# Designing a minibinder for a Moumouvirus ankyrin repeat-containing protein

Target, an ankyrin repeat-containing protein from Moumouvirus (possibly one domain of it): MINISMINNMEAMNSHTFCKIFPTNQYSDLSDKPIDELPLTFTNVENIFTYLDHGIYFSVVNIPDNANIIKDSISPKWTTNHFTIGQFVNLKNLQAIKHLIESGAKINRPICTKIYYWALQNNCEDIANFFLSNYLTNIFIRSVSHDEE

Starting minibinder: MSEKAKKLKKMYEEAKKKGMNPAEAMISIRKQILKEYGGKLSAAQEREYAEILFDIIEEDLKNQ

All structures and outcomes here are computed predictions, and real binding may differ.

## Around the target's Tyr117 and Leu120

Ala50, on the binder's helix 3, rests against the target's Tyr116 and Tyr117. Where does the Ala50Glu candidate land relative to the starting design? Below it, in the prediction. No reliable pose emerges, probably because a larger, charged side chain fits poorly against these rings.

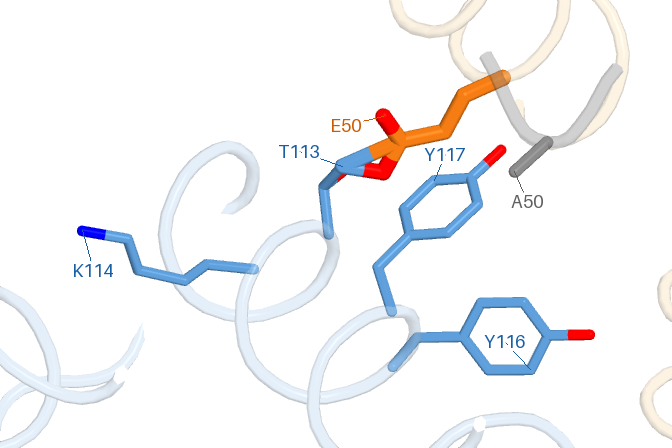
Ala50Glu near the target's Tyr116 and Tyr117, with the old side chain gray, the new one orange and target residues blue. Only one of the repeated predictions is pictured each time, with dashes for its possible hydrogen bonds; a bond that most other predictions lack is treated as absent in the text.

The binder's Lys31, on helix 2, grazes the target's Glu125, while Glu46, on helix 3, skims Tyr117 and Leu120. Is predicted binding lower or higher after Lys31His and Glu46His together? Higher, and this becomes the current lead. His31 hydrogen-bonds to Glu125, and His46 packs against Leu120, which plausibly prefers a ring to a carboxylate. Elsewhere, the binder's Ala23 reaches Ser133 and its Arg30 hydrogen-bonds to Asn129. This candidate alone cannot apportion the credit.

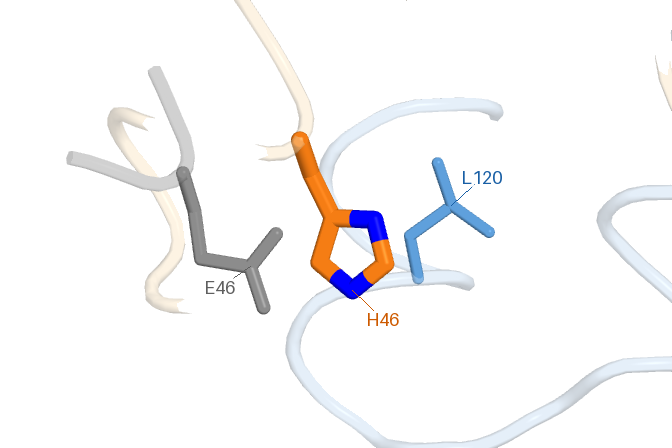
Glu46His beside the target's Leu120.

## The target's Leu132 patch

The binder's Phe54, on helix 3, lies against the target's Tyr116, Leu132 and Leu136. How should Phe54Leu rank against the current lead in predicted binding? Far below it, with no dependable pose. Leucine is still hydrophobic, but probably cannot cover this patch as a broad aromatic ring does.

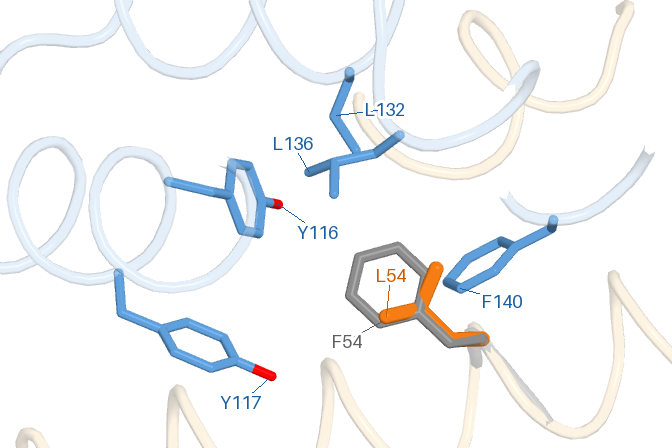
Phe54Leu, overlaid on the earlier pose, among the target's Tyr116, Leu132 and Leu136.

From helix 2, the binder's Met26 also touches the target's Leu132. Would Met26Phe change the expected binding? Yes, making it much weaker. The model cannot settle on a complex, suggesting that a rigid ring does not fit where flexible methionine does.

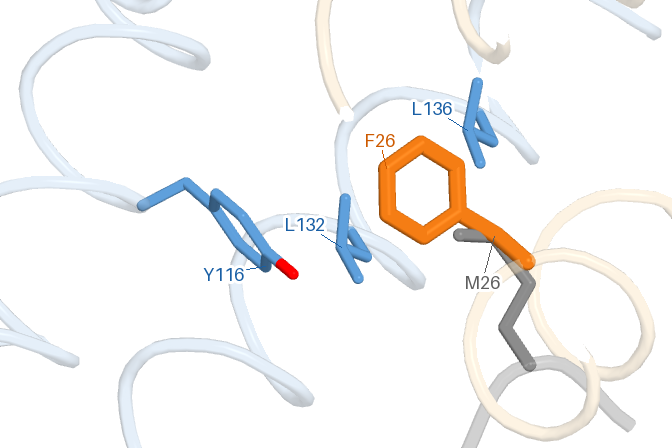
Met26Phe near the target's Tyr116, Leu132 and Leu136.

## Along helix 3 and across to Arg30

Leu61, near the binder's C-terminus, touched the target's Phe140 at the start but has no lasting contact in the current lead. Is predicted binding diminished by Leu61Lys? No, it is enhanced, and the substitution stays. Lys61 only brushes Ile141, while the binder's Glu51 gains a hydrogen bond to Tyr117. Lysine may suit this exposed edge better, though the gain could be indirect.

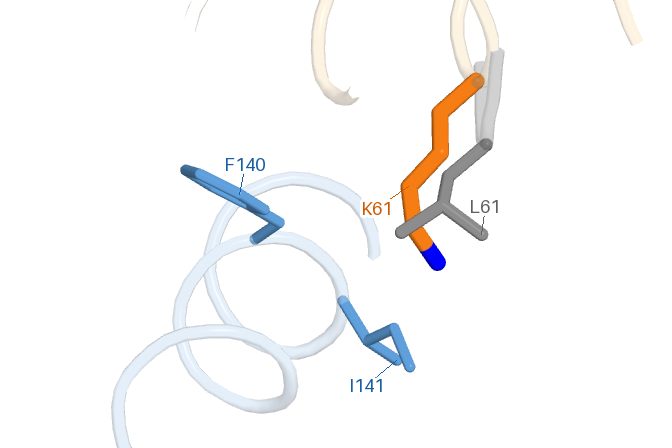
Leu61Lys near the target's Phe140 and Ile141.

On helix 2, the binder's Arg30 packs against the target's Leu120, forms a salt bridge with Glu125 and hydrogen-bonds to Asn129. On helix 3, Arg47 leans on Tyr117. Where does a candidate with Arg30Ser and Arg47Phe land? Far below the current lead, with no convincing predicted pose. Serine lacks arginine's reach and charge, a plausible cause, but Phe47 could also be responsible.

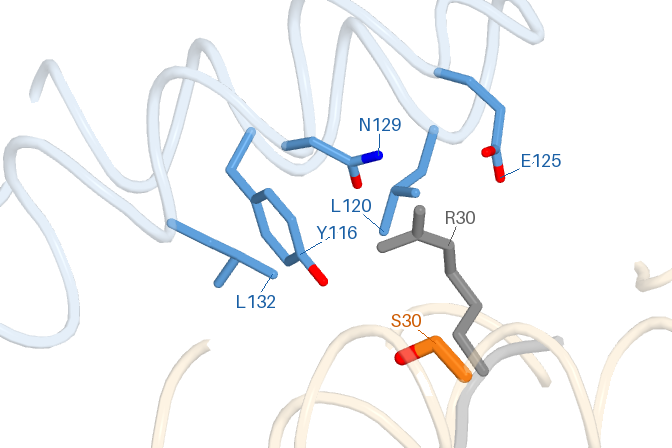
Arg30Ser, overlaid on the earlier pose, with the target's Leu120, Glu125 and Asn129.

The binder's Ala50 now sits against just the target's Tyr117. Is modelled binding lower or higher after Ala50Gly? Higher, so glycine is carried forward. Gly50 hardly touches Tyr117, but neighbouring Glu51 adds a hydrogen bond to it involving the backbone. Glycine usually costs helix stability, yet here losing the methyl group may let the tyrosine settle closer. Tight space would also explain the glutamate result.

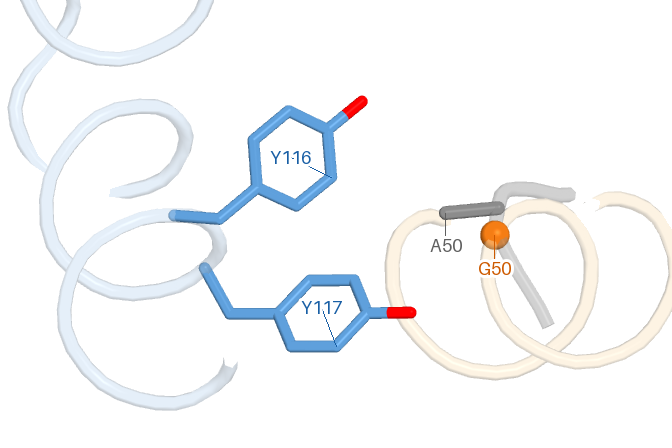
Ala50Gly beside the target's Tyr116 and Tyr117.

The binder's Glu51 both packs against and hydrogen-bonds to the target's Tyr117. How should Glu51Met rank in predicted binding? Below the current lead. The binder docks differently, and Met51 finds no consistent contact. Methionine has similar length but no carboxylate, so polar bonding probably helps hold the pose.

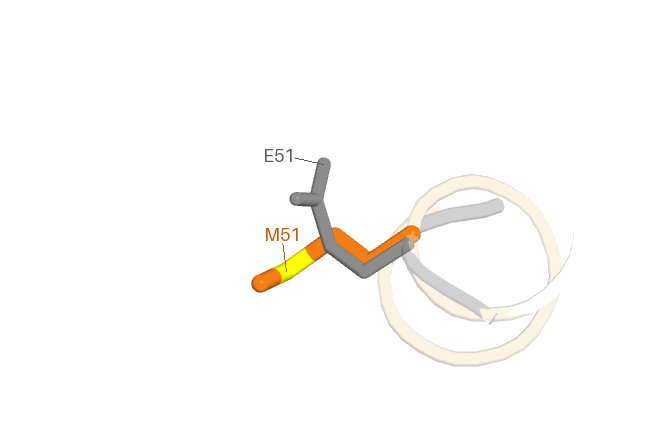
Glu51Met, with the old binder overlaid on the new pose and no target residue close enough to draw.

The binder's Arg47 lies on the target's Tyr117, and Lys61 now rests on Ile139. Would Arg47Ser with Lys61Arg alter the expected binding? Yes, weakening it greatly and leaving no trustworthy pose. Serine may be too short to cover the tyrosine, or arginine may fit poorly by Ile139; the two effects cannot be separated.

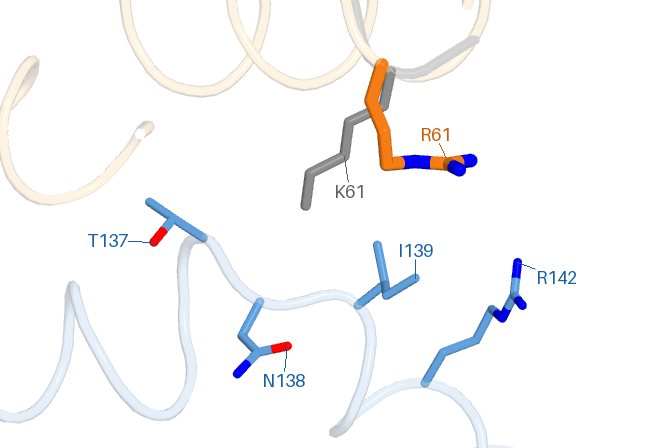
Lys61Arg, overlaid on the earlier pose, near the target's Asn138, Ile139 and Arg142.

## The face of helix 2, and Glu51

The binder's Ile27 nestles against the target's Asn129 and Leu132. Is predicted binding diminished by Ile27Met? Yes, sharply. The binder takes another pose, with Met27 against Tyr116 and Tyr135. Isoleucine's compact, branched shape may seat the helix in a way that a longer, floppier chain cannot.

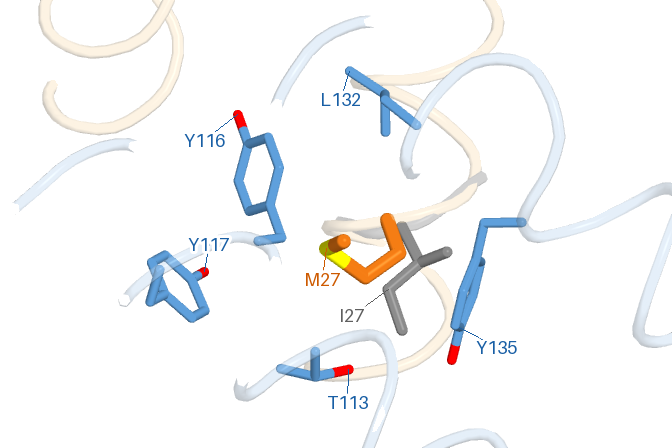
Ile27Met with the target's Tyr116, Leu132 and Tyr135, the old binder overlaid on the new pose.

The binder's His31 hydrogen-bonds to the target's Glu125. Where does His31Lys, which restores the original residue, land in the prediction? On par with the current lead, which keeps its histidine. Lys31 makes no persistent contact, so that hydrogen bond appears dispensable. This hints that His46 drove the earlier paired gain, although the design has changed since.

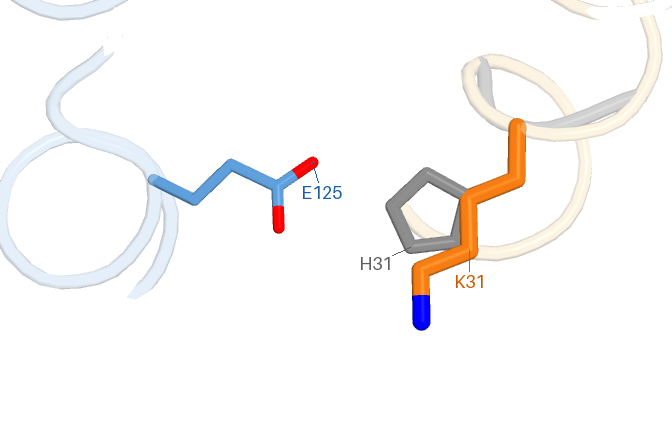
His31Lys near the target's Glu125.

The binder's Ala23, on helix 2, tucks against the target's Leu132 and Ser133, while Glu51 holds Tyr117. Is computed binding lower or higher after Ala23Leu and Glu51Trp? Much lower. In a changed pose, Leu23 meets Phe140 and Trp51 has no stable partner. Crowding at position 23 and lost hydrogen bonding at 51 are both plausible causes.

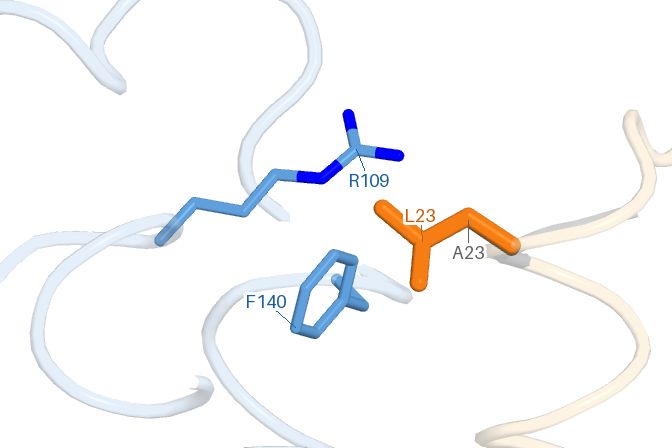
Ala23Leu near the target's Arg109 and Phe140, with the old binder overlaid on the new pose.

## Polar side chains on both helices

Glu58, on the binder's helix 3, began in a salt bridge with the target's Arg109 but now only grazes it. How should Glu58Ile rank in predicted binding? Far below the current lead, without a credible pose. So faint a contact does not explain the drop, though longer-range charge attraction might matter.

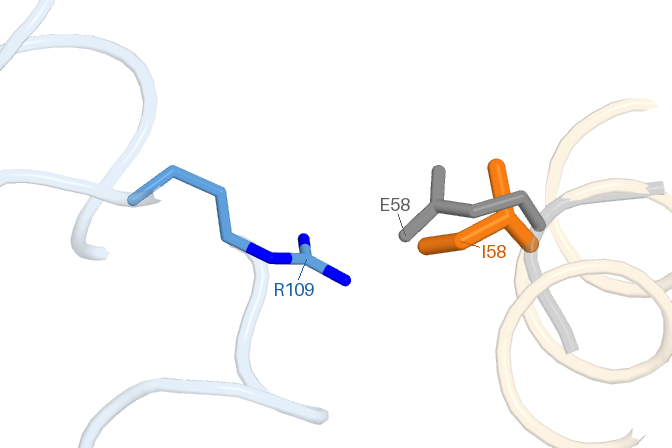
Glu58Ile, overlaid on the earlier pose, near the target's Arg109.

The binder's Lys61 packs against the target's Ile139. Would Lys61His, on its own, change the expected binding? Yes, making it far weaker. His61 touches both Ile139 and Phe140, so the contacts do not account for the loss. Lysine's flexibility and more dependable positive charge may matter more than extra packing.

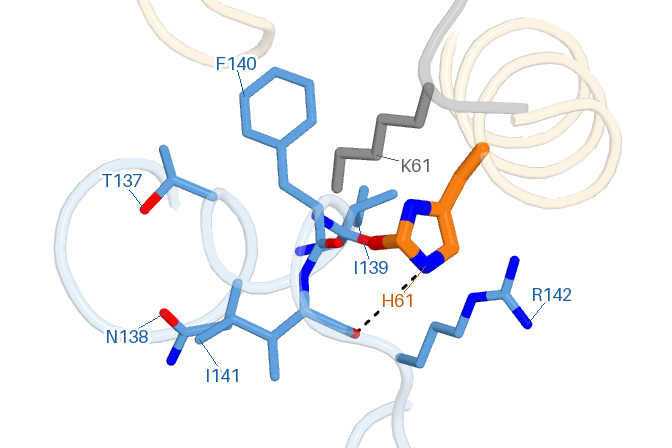
Lys61His beside the target's Ile139 and Phe140.

The binder's His46 sits against the target's Leu120. Is predicted binding diminished by His46Thr? Yes, severely, and the pose becomes uncertain. Threonine is probably too short to replace the ring, and its branching suits a helix poorly. Like the original glutamate, it offers Leu120 no flat face.

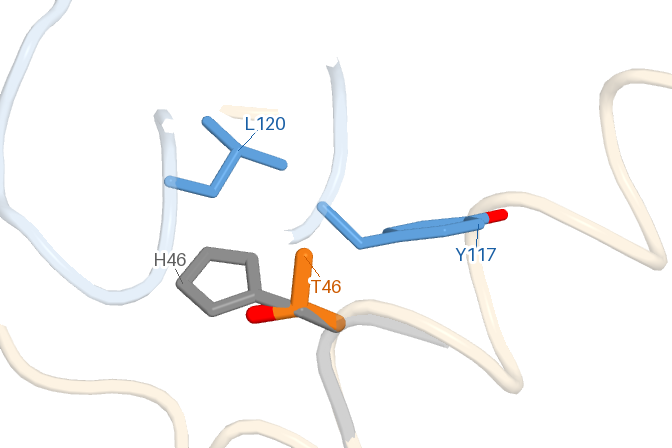
His46Thr, overlaid on the earlier pose, near the target's Tyr117 and Leu120.

The binder's Arg30 now hydrogen-bonds to the target's Tyr116 as well as Asn129, while keeping its Glu125 salt bridge and Leu120 packing. Where does Arg30Leu land in the prediction? Far below the current lead. The binder shifts, placing Leu30 against Leu132. Leucine can pack but, like serine, cannot span that polar network, which probably anchors the pose.

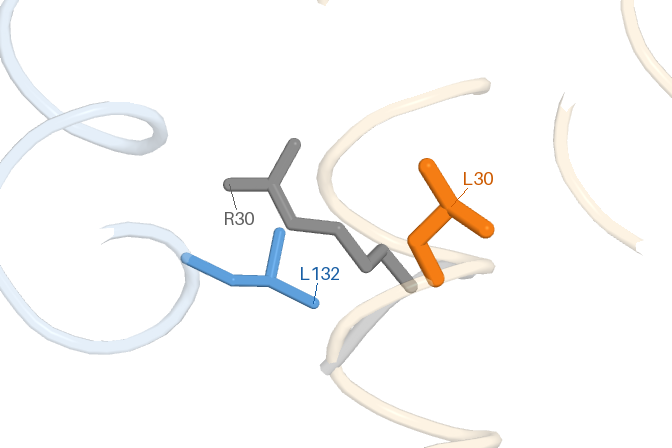
Arg30Leu by the target's Leu132, with the old binder overlaid on the new pose.

## What this target wants from a binder

The best design carries Lys31His, Glu46His, Ala50Gly and Leu61Lys. It has a confidently modelled interface and is predicted to bind far better than the starting design.

Final sequence: MSEKAKKLKKMYEEAKKKGMNPAEAMISIRHQILKEYGGKLSAAQHREYGEILFDIIEEDKKNQ

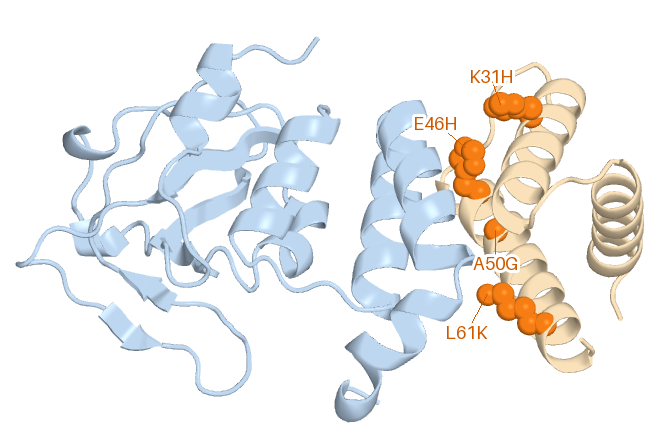
The final complex, with the target pale blue, the binder pale orange and side chains that differ from the start as orange spheres.

The predictions favor a closely fitted hydrophobic center around the target's Leu132, supplied by the binder's aromatic Phe54, flexible Met26 and branched Ile27. Swapping any of these for another hydrophobic residue is costly in the model. Small Ala23 sits alongside, though it was never changed alone.

Around that center, they favor long, positive Arg30 reaching the target's Tyr116, Glu125 and Asn129, and the His46 ring against Leu120. At the target's Tyr117, they favor minimal bulk at binder position 50 and hydrogen-bonding Glu51. Arg47 packs there too, but its own contribution is unresolved. Toward the binder's C-terminus, Glu58 and Lys61 are preferred despite modest contacts, while position 31 accepts histidine or lysine.

The predictions argue against a large acidic residue at 50, threonine at 46, histidine at 61, and hydrophobic replacements for Arg30, Glu51 or Glu58.